User: A lone histidine stands out on a mostly helical site in this target, a two-component hybrid sensor and regulator from Alcanivorax. What suits an antibody Fv aimed there?

The target, possibly a single domain: MQDGSLLDAELVSELQEIMGQNFQMLVESFRRDGEQRLAAMEKALKAEDKEALRRQAHSLKGSSSNLGAVRVVDVCVALELAVSNRELANVPVLLECLKQQFRQACTALQACLA

The starting Fv: VH: QVQLQESGPGLVKPSETLSLTCTVSGFSVSRAELHWVRQAPGKGLEWLGVIGRYGVTDYNTPFTSRLTISVDTSKNQFSLKLSSVTAADTAVYYCARGVIFALDHWGQGTLVTVSS VL: EIVLTQSPDFQSVTPKEKVTITCRASQSVGNLFHWYQQKPDQSPKLLIKHASELESGIPSRFSGSGSGTDFTLTINSLEAEDAATYYCQQGAFNTITFGQGTKLEIK

Folding the sequences together gives this model.
Amino acid sequence: MQDGSLLDAELVSELQEIMGQNFQMLVESFRRDGEQRLAAMEKALKAEDKEALRRQAHSLKGSSSNLGAVRVVDVCVALELAVSNRELANVPVLLECLKQQFRQACTALQACLA
Amino acid sequence: QVQLQESGPGLVKPSETLSLTCTVSGFSVSRAELHWVRQAPGKGLEWLGVIGRYGVTDYNTPFTSRLTISVDTSKNQFSLKLSSVTAADTAVYYCARGVIFALDHWGQGTLVTVSS
Amino acid sequence: EIVLTQSPDFQSVTPKEKVTITCRASQSVGNLFHWYQQKPDQSPKLLIKHASELESGIPSRFSGSGSGTDFTLTINSLEAEDAATYYCQQGAFNTITFGQGTKLEIK
């Protein structure tokens, strides 16, 4: 019976300790960057630019893994794979799932600031 | 204390693969952010790539087709392979540890010369 | 791709003078921006992280300022040991870009 944790709690605790007062700034930077990348993925999807979509998913995967947003990482992996396997019918649903998981991760990270 | 040390051949022939290892102490490579950076003689710093937590890699664009960064947790090492080298790949190669892309500890660097 | 442009490329300076090195990013990097010092035949050393936070062990004559796109490194009373090349670096967007470097010599 496990665990739908939005965040890797041990990693987040390490970051809070290491970053100190800068952790809030790191969380805000993650939110801004991720919002920009999700918008770019929407544009790439509409333009049928598969490589741009894959690159944006890869980059969001990187920043999400750095902050322990493990569910966002999982959806980014699924999205990259869907593009690589030419399973493009799945991409719109995965992108909506990614937006949802990203919002939830940001909310959870903000709660760590309290 | 945190230390990083590069090792590998100082001379590599053109078209072959450059292979370097970074041995670390004072932290575990298994959950670390680990970078390779190089510097051609008389030139500036050039970032090659990173392997981050969970094994996620990101490579600088010119190197995406030739570069592999990997981790060996049993030896507490991470490595660089750069394929199809030319004289333009002659440089001092550094390994470094990052904390959200601030490189707070660097190895001593190792010169790799690509020459016939 | 984010490009970092440093100014000046080179500066020859008398000891005790104030030195200012600037770096401009082609797009905003927030405060995910850092400064390094590299002395001849040595590895780079982190001086300032997050635009203005002095790294442990770095003399207080070094300071950093700026955010977004415009950043400055200041050395308030230059010492002979500060002869080095200085690099700015952005760490936003899961990539690293370095500026081209500023070589600082002591007269």
């Amino acid at each position: 019976m496990q665990d739908g944790s939005l965040l890797d709690a041990e990693l987040v605790s390490e970051l809070q300790e290491i970053m100190g007062q800068n952790f809030q700034m790191l969380v805000e930077s993650f939110r801004r960057d991720g919002e920009q990348r999700l918008a770019a993925m929407e544009k790439a999807l509409k333009a049928e630019d598969k490589e741009a979509l894959r690159r944006q998913a890869h980059s969001l995967k990187g920043s999400s893994s750095n902050l322990g947003a493990v569910r966002v990482v999982d959806v980014c992996v699924a999205l990259e794979l869907a593009v690589s396997n030419r399973e493009l019918a799945n991409v719109p649903v995965l992108l909506e799932c990614l937006k949802q998981q990203f919002r939830q991760a940001c909310t959870a990270l903000q709660a760590c600031l309290a | 204390q945190v230390q990083l040390q590069e090792s590998g051949p100082g001379l590599v022939k053109p078209s072959e693969t450059l292979s370097l290892t970074c041995t670390v102490s004072g932290f575990s490579v298994s959950r670390a952010e680990l970078h390779w950076v190089r510097q051609a003689p008389g030139k500036g710093l050039e970032w090659l790539g990173v392997i981050g937590r969970y094994g996620v890699t990101d490579y600088n664009t010119p190197f995406t087709s030739r570069l592999t960064i990997s981790v060996d947790t049993s030896k507490n090492q991470f490595s660089l392979k750069l394929s199809s080298v030319t004289a333009a790949d002659t440089a001092v190669y550094y390994c470094a540890r990052g904390v959200i892309f601030a490189l707070d500890h660097w190895g001593q660097g190792t010169l790799v010369t690509v020459s016939s | 791709e984010i490009v970092l442009t440093q100014s000046p490329d080179f500066q020859s300076v008398t000891p005790k003078e104030k030195v200012t090195i600037t770096c401009r990013a082609s797009q905003s990097v927030g405060n995910l921006f850092h400064w390094y010092q590299q002395k001849p035949d040595q590895s780079p050393k982190l001086l300032i992280k997050h635009a203005s936070e002095l790294e442990s062990g770095i003399p207080s004559r070094f300071s950093g300022s700026g955010s977004g796109t415009d950043f400055t490194l200041t050395i308030n009373s230059l010492e002979a040991e500060d002869a080095a090349t200085y690099y700015c670096q952005q760490g936003a967007f899961n990539t690293i870009t370095f500026g081209q470097g500023t070589k600082l010599e002591i007269k």

Advisor: All structures and binding effects here are predicted by evaluating modelled interfaces, not measured. Numbering is sequential along each chain, and each round is compared with the incumbent, the best design so far.

User: What does heavy-chain I100→F / light-chain N94→H do?

Advisor: Predicted affinity decreases. Both CDR3 loops gain rings, but neither this variant nor the start can be placed reliably on the target, so contacts offer no explanation.

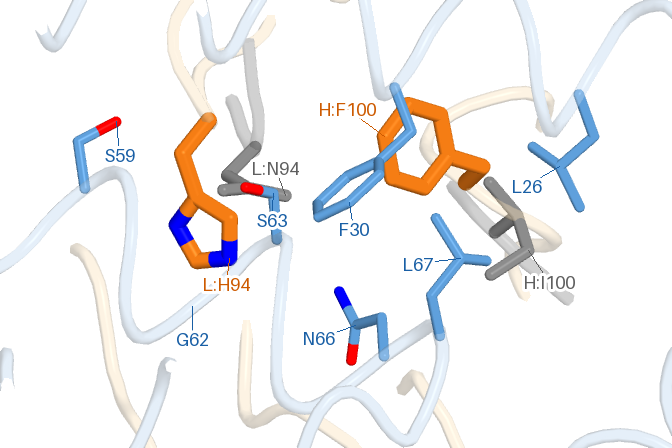
Heavy-chain I100→F / light-chain N94→H, old side chains gray and new orange, with target L26, G62 and N66 in blue. The close-ups each come from a single predicted structure, whose polar contacts are dashed; a bond that most other predictions lack is treated as absent in the text.

User: And heavy-chain Y54→D?

Advisor: It is a poorer predicted binder. CDR-H2 trades an aromatic ring for a short acid, though the pose is too uncertain to say what is lost.

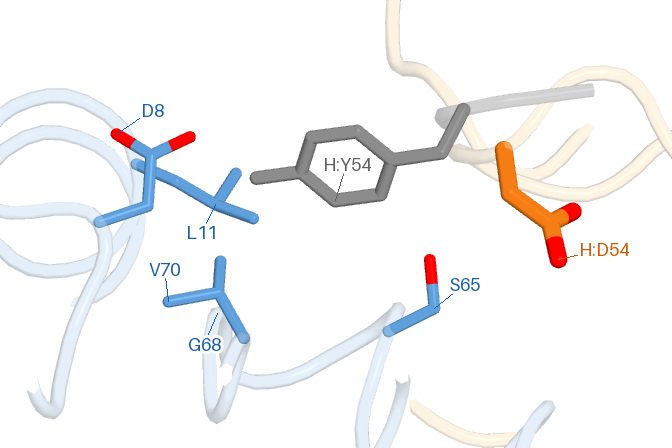
Heavy-chain Y54→D with target D8, S65 and V70.

User: Light-chain N94→Y?

Advisor: The modelled interaction gets weaker. A small CDR-L3 amide becomes a bulky phenol, again without a dependable pose.

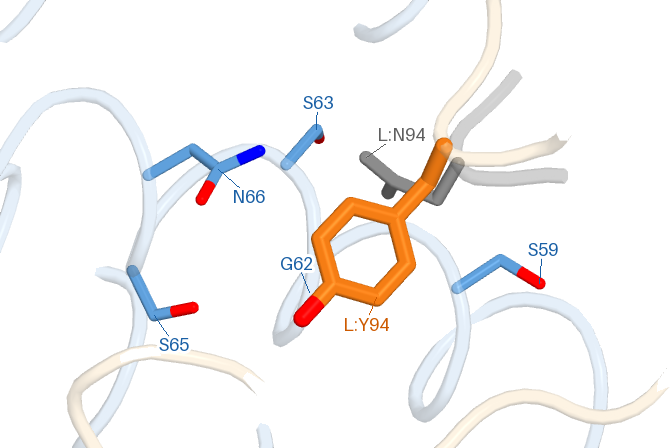
Light-chain N94→Y with target G62, S63 and N66.

User: How about heavy-chain V99→F / light-chain N94→A?

Advisor: Predicted affinity decreases. CDR-H3 gains bulk while CDR-L3 loses a hydrogen-bonding group, and their placement remains unresolved.

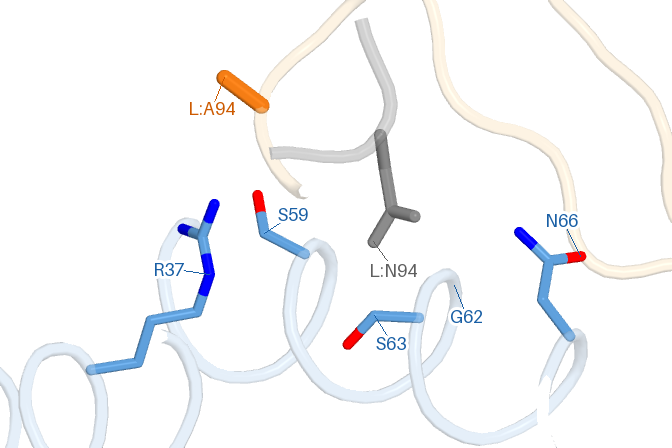
Light-chain N94→A with target S59, G62 and N66.

User: Heavy-chain R53→A / V99→L?

Advisor: This pair makes a poorer predicted binder. It removes a CDR-H2 charge and lengthens a CDR-H3 side chain, with no trustworthy contacts to interpret.

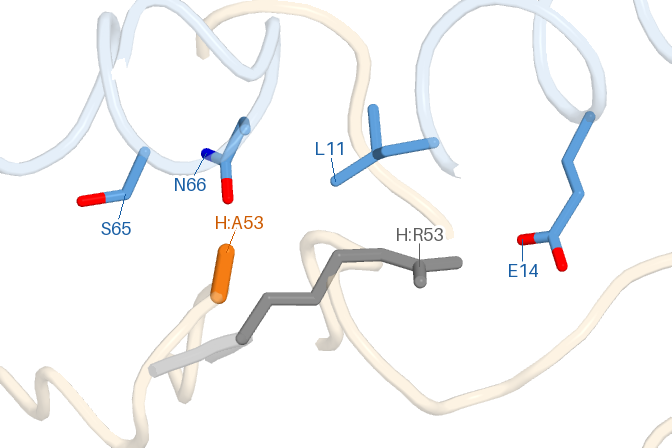
Heavy-chain R53→A with target L11 and E14.

User: Heavy-chain T57→Q / I100→L?

Advisor: The modelled interaction weakens. These replacements keep one position polar and the other hydrophobic, but the pose stays unsettled. The start remains the incumbent.

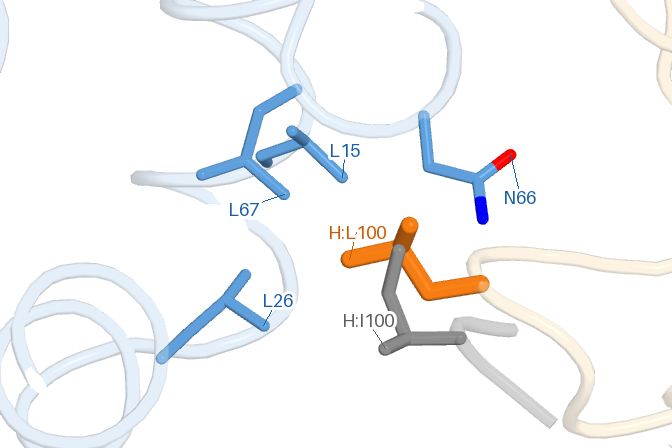
Heavy-chain I100→L with target L15, L26 and N66.

User: What about light-chain L32→K / E53→T?

Advisor: Predicted affinity increases greatly, and a reliable pose emerges. In CDR-L1, K32 hydrogen-bonds to target S29, which a leucine side chain cannot do. In CDR-L2, T53 hydrogen-bonds to target N22. Polar partners appear to suit this stretch of helix, although neither replacement can take sole credit. Both carry forward.

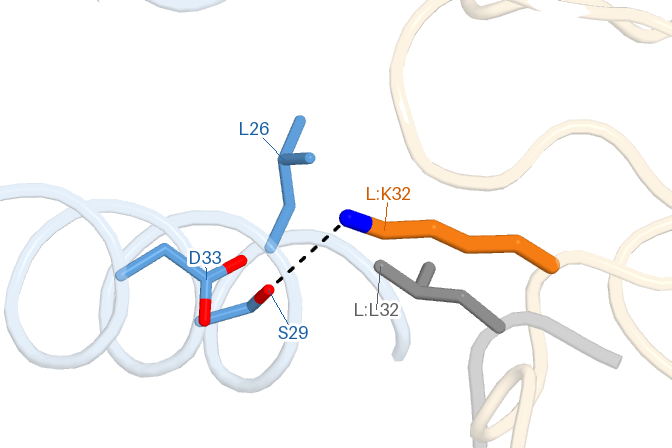
Light-chain L32→K with target L26, S29 and D33.

User: Light-chain N94→T?

Advisor: It is a far poorer predicted binder. The incumbent's asparagine rests against target G62 and hydrogen-bonds to target N66, whereas the variant has no settled pose. Threonine, polar but shorter and branched, probably cannot reproduce the amide's geometry.

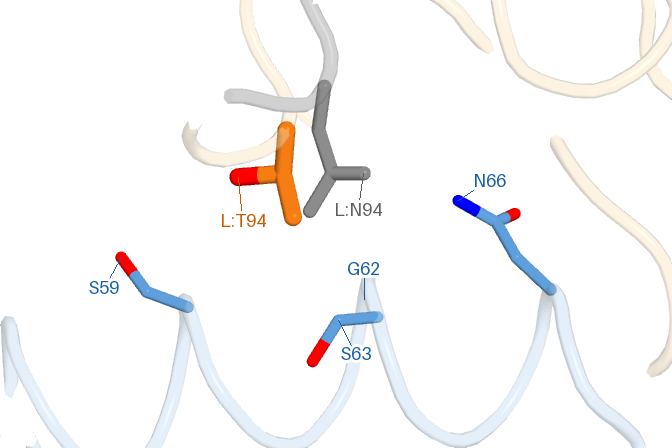
Light-chain N94→T with target G62 and N66.

User: Heavy-chain V56→W / V99→F?

Advisor: The modelled interaction gets much weaker. These valines lie against target K61 and I18 respectively, and with two large rings instead, placement becomes unreliable. Crowding at either position is plausible.

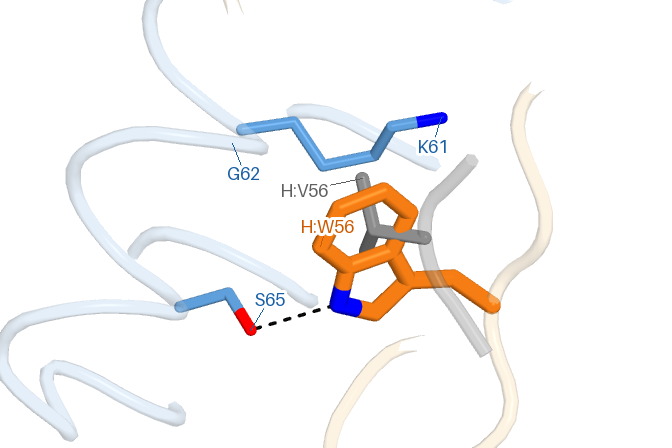
Heavy-chain V56→W with target K61, G62 and S65.

User: How does heavy-chain I100→L / light-chain F93→M fare?

Advisor: Predicted affinity decreases. Leucine keeps isoleucine's contacts with target L15, M19, L26 and N66, and methionine, like phenylalanine, only grazes target R37. However, light-chain N31, K32 and H50 lose their respective contacts with target M25, S29 and N22, suggesting that the light chain shifts.

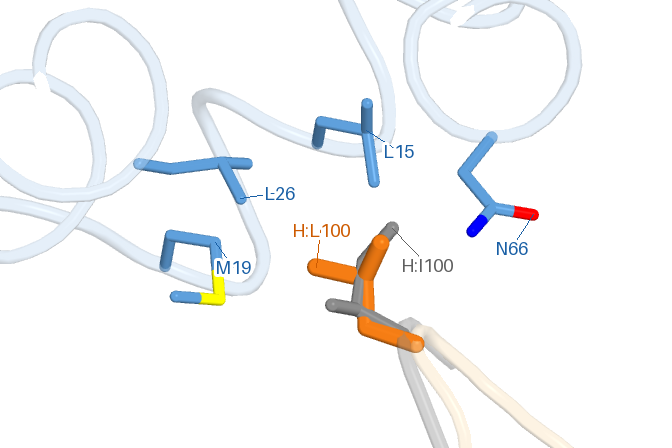
Heavy-chain I100→L with target L15, M19, L26 and N66.

User: Heavy-chain R31→S / I100→F?

Advisor: Predicted affinity falls sharply, and the pose becomes uncertain. Serine cannot make the CDR-H1 arginine's salt bridges to target D8 and E10, and phenylalanine may overfill the hydrophobic patch that isoleucine occupies. Either could be responsible.

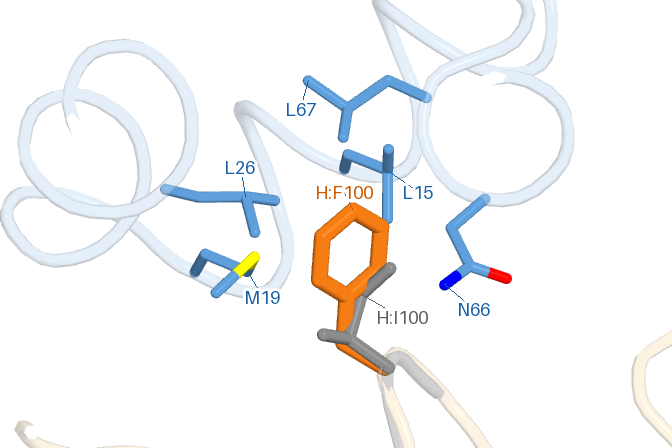
Heavy-chain I100→F, overlaid on the incumbent's pose, with target L15, M19 and L26.

User: Heavy-chain I100→Y / F101→Y?

Advisor: The result is a much poorer predicted binder. Heavy-chain Y100 keeps target L26 and N66 and reaches L67, but gives up L15 and M19. The second tyrosine hydrogen-bonds to target N66, which phenylalanine only brushes, and light-chain N94 gains contact with target S63. These additions apparently cannot offset the lost hydrophobic packing.

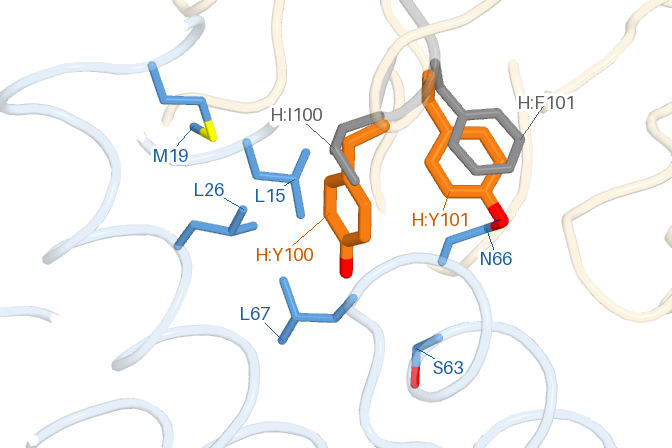
Heavy-chain I100→Y / F101→Y with target L15, M19, N66 and L67.

User: And heavy-chain F101→P / light-chain N31→S?

Advisor: The modelled interaction weakens greatly. Proline skims target M19 instead of N66, and serine retains little of asparagine's contact with target M25. Hydrogen bonds from heavy-chain D58 to the lone target histidine, H58, and from light-chain K32 to target S29 disappear, despite new CDR-H2 contacts elsewhere. Proline may reshape CDR-H3, but its effect is not isolated.

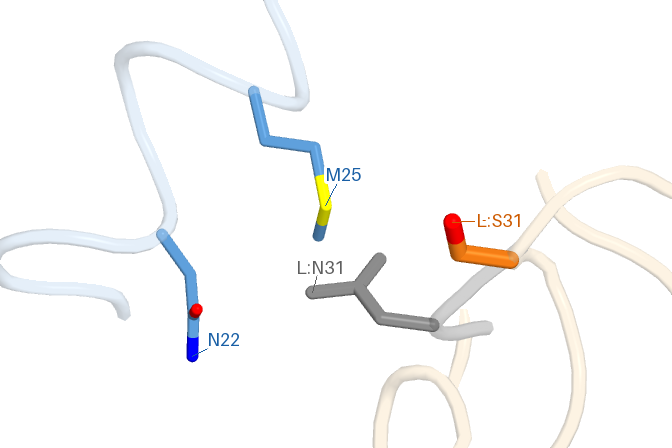
Light-chain N31→S with target N22 and M25.

User: Heavy-chain R53→Y?

Advisor: It is a better predicted binder and becomes the incumbent. Tyrosine gives up arginine's salt bridge to target E14 but still leans on target L11, while heavy-chain V56 gains contact with target S65. A rigid ring beside that leucine may seat CDR-H2 better than a flexible, charged side chain.

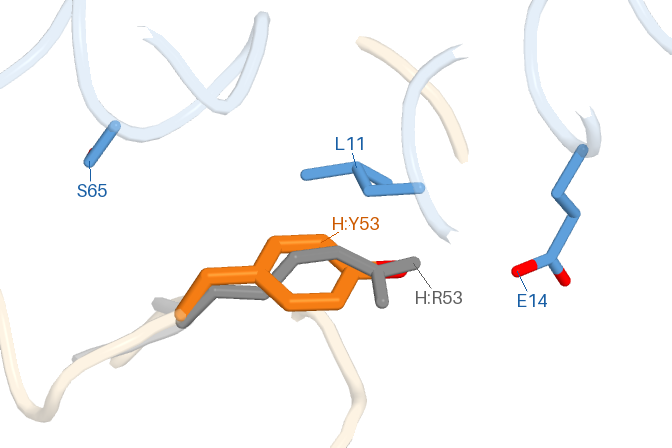
Heavy-chain R53→Y with target L11, E14 and S65.

User: Heavy-chain F101→H / light-chain T53→E?

Advisor: Predicted affinity decreases. Histidine still just grazes target N66, and glutamate keeps the hydrogen bond to target N22, so the direct contacts explain little. The cost may lie nearby, where light-chain N31 and N94 lose hydrogen bonds to target N22 and N66 respectively.

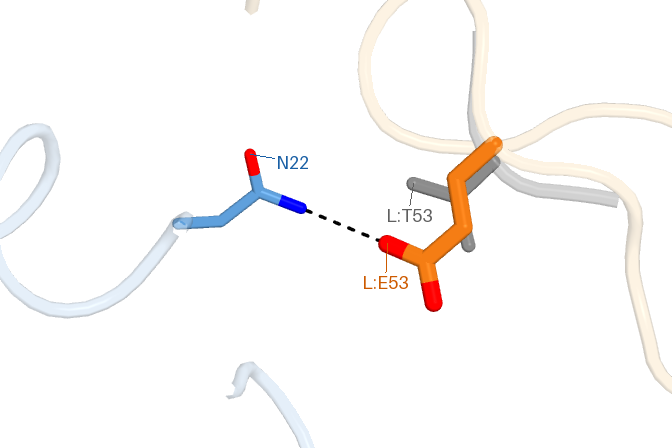
Light-chain T53→E with target N22.

User: What does heavy-chain R31→N do?

Advisor: The modelled interaction gets weaker. Arginine pairs with target D8 and E10, whereas the shorter, neutral asparagine finds no lasting partner. Light-chain K32 gains a salt bridge to target D33, and light-chain N31 loses its bond to target N22. As a single replacement, this suggests that reaching the acidic pair matters.

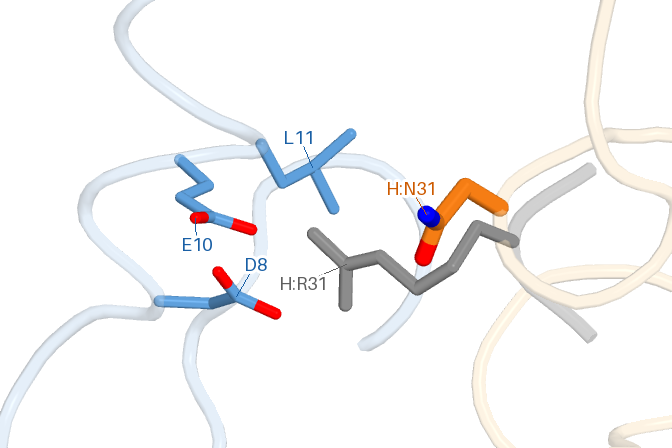
Heavy-chain R31→N with target D8, E10 and L11.

User: Light-chain G30→D / F93→G?

Advisor: Predicted affinity increases, and both replacements are kept. Light-chain position 30, previously without a steady partner, now puts an acid near target D33, which would normally be unfavorable. Position 93 sheds a ring that only brushes target D33 and R37, still grazing the latter. Meanwhile, light-chain K32 gains a salt bridge to target D33, and heavy-chain D58 settles against target H58. Removing the ring may permit a closer fit, but the two effects cannot be separated.

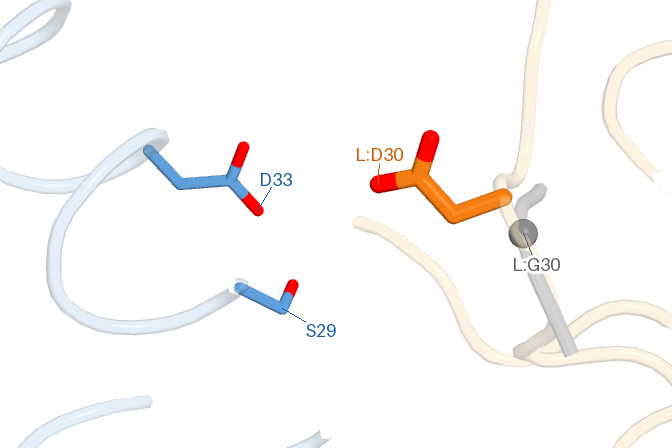
Light-chain G30→D with target S29 and D33.

User: Heavy-chain Y54→F / F101→L?

Advisor: This is a far poorer predicted binder. Without its hydroxyl, the ring still meets target S65 and V70 but loses G68 and D8, including the hydrogen bond to D8. Leucine loses the faint touch on target N66, which heavy-chain Y53 now contacts, and heavy-chain I100 leaves target M19. Both the missing hydroxyl and altered support for CDR-H3 could contribute.

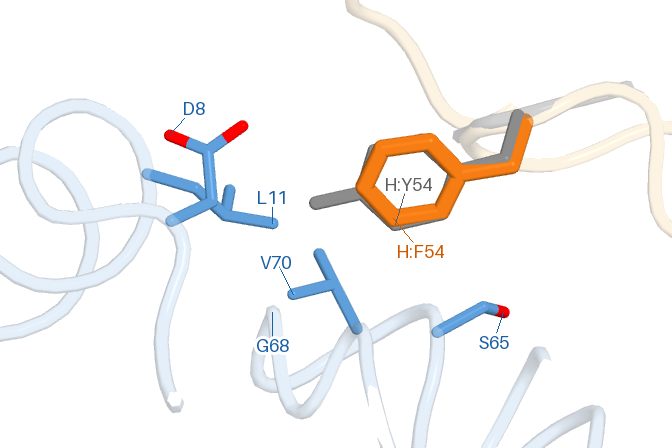
Heavy-chain Y54→F with target D8, S65, G68 and V70.

User: Which design is best overall?

Advisor: The one carrying heavy-chain R53→Y and light-chain G30→D / L32→K / E53→T / F93→G. It is a far better predicted binder than the start, with a confidently modelled interface.

Its sequence: VH: QVQLQESGPGLVKPSETLSLTCTVSGFSVSRAELHWVRQAPGKGLEWLGVIGYYGVTDYNTPFTSRLTISVDTSKNQFSLKLSSVTAADTAVYYCARGVIFALDHWGQGTLVTVSS VL: EIVLTQSPDFQSVTPKEKVTITCRASQSVDNKFHWYQQKPDQSPKLLIKHASTLESGIPSRFSGSGSGTDFTLTINSLEAEDAATYYCQQGAGNTITFGQGTKLEIK

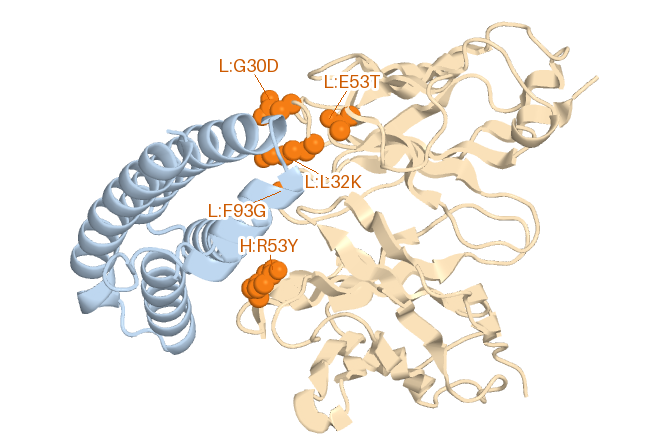
The whole final complex, target pale blue and binder pale orange, with side chains that differ from the start as orange spheres.

User: So what does this target want from a binder?

Advisor: The predictions favor a compact hydrophobic center ringed by polar contacts. Branched aliphatic side chains suit that center, with heavy-chain I100 against target L15, M19 and L26, and heavy-chain V99 against target I18.

Elsewhere in the heavy chain, they favor arginine at 31 for target D8 and E10, tyrosines at 53 and 54 for target L11 and D8, a small valine at 56, and aspartate at 58 for target H58. In the light chain, they favor lysine at 32 for target S29 and D33, threonine at 53 for target N22, and asparagine at 94, which hydrogen-bonds to target N66 and the backbone of S59 and S63. Light-chain D30 and G93 are supported only as a pair.

They argue against enlarging the central aliphatic residues into rings, neutralizing heavy-chain R31, or replacing heavy-chain Y54 or light-chain N94. Even heavy-chain F101, which hardly meets the target, seems best retained, although the evidence there, as for the aliphatic center, comes entirely from paired replacements.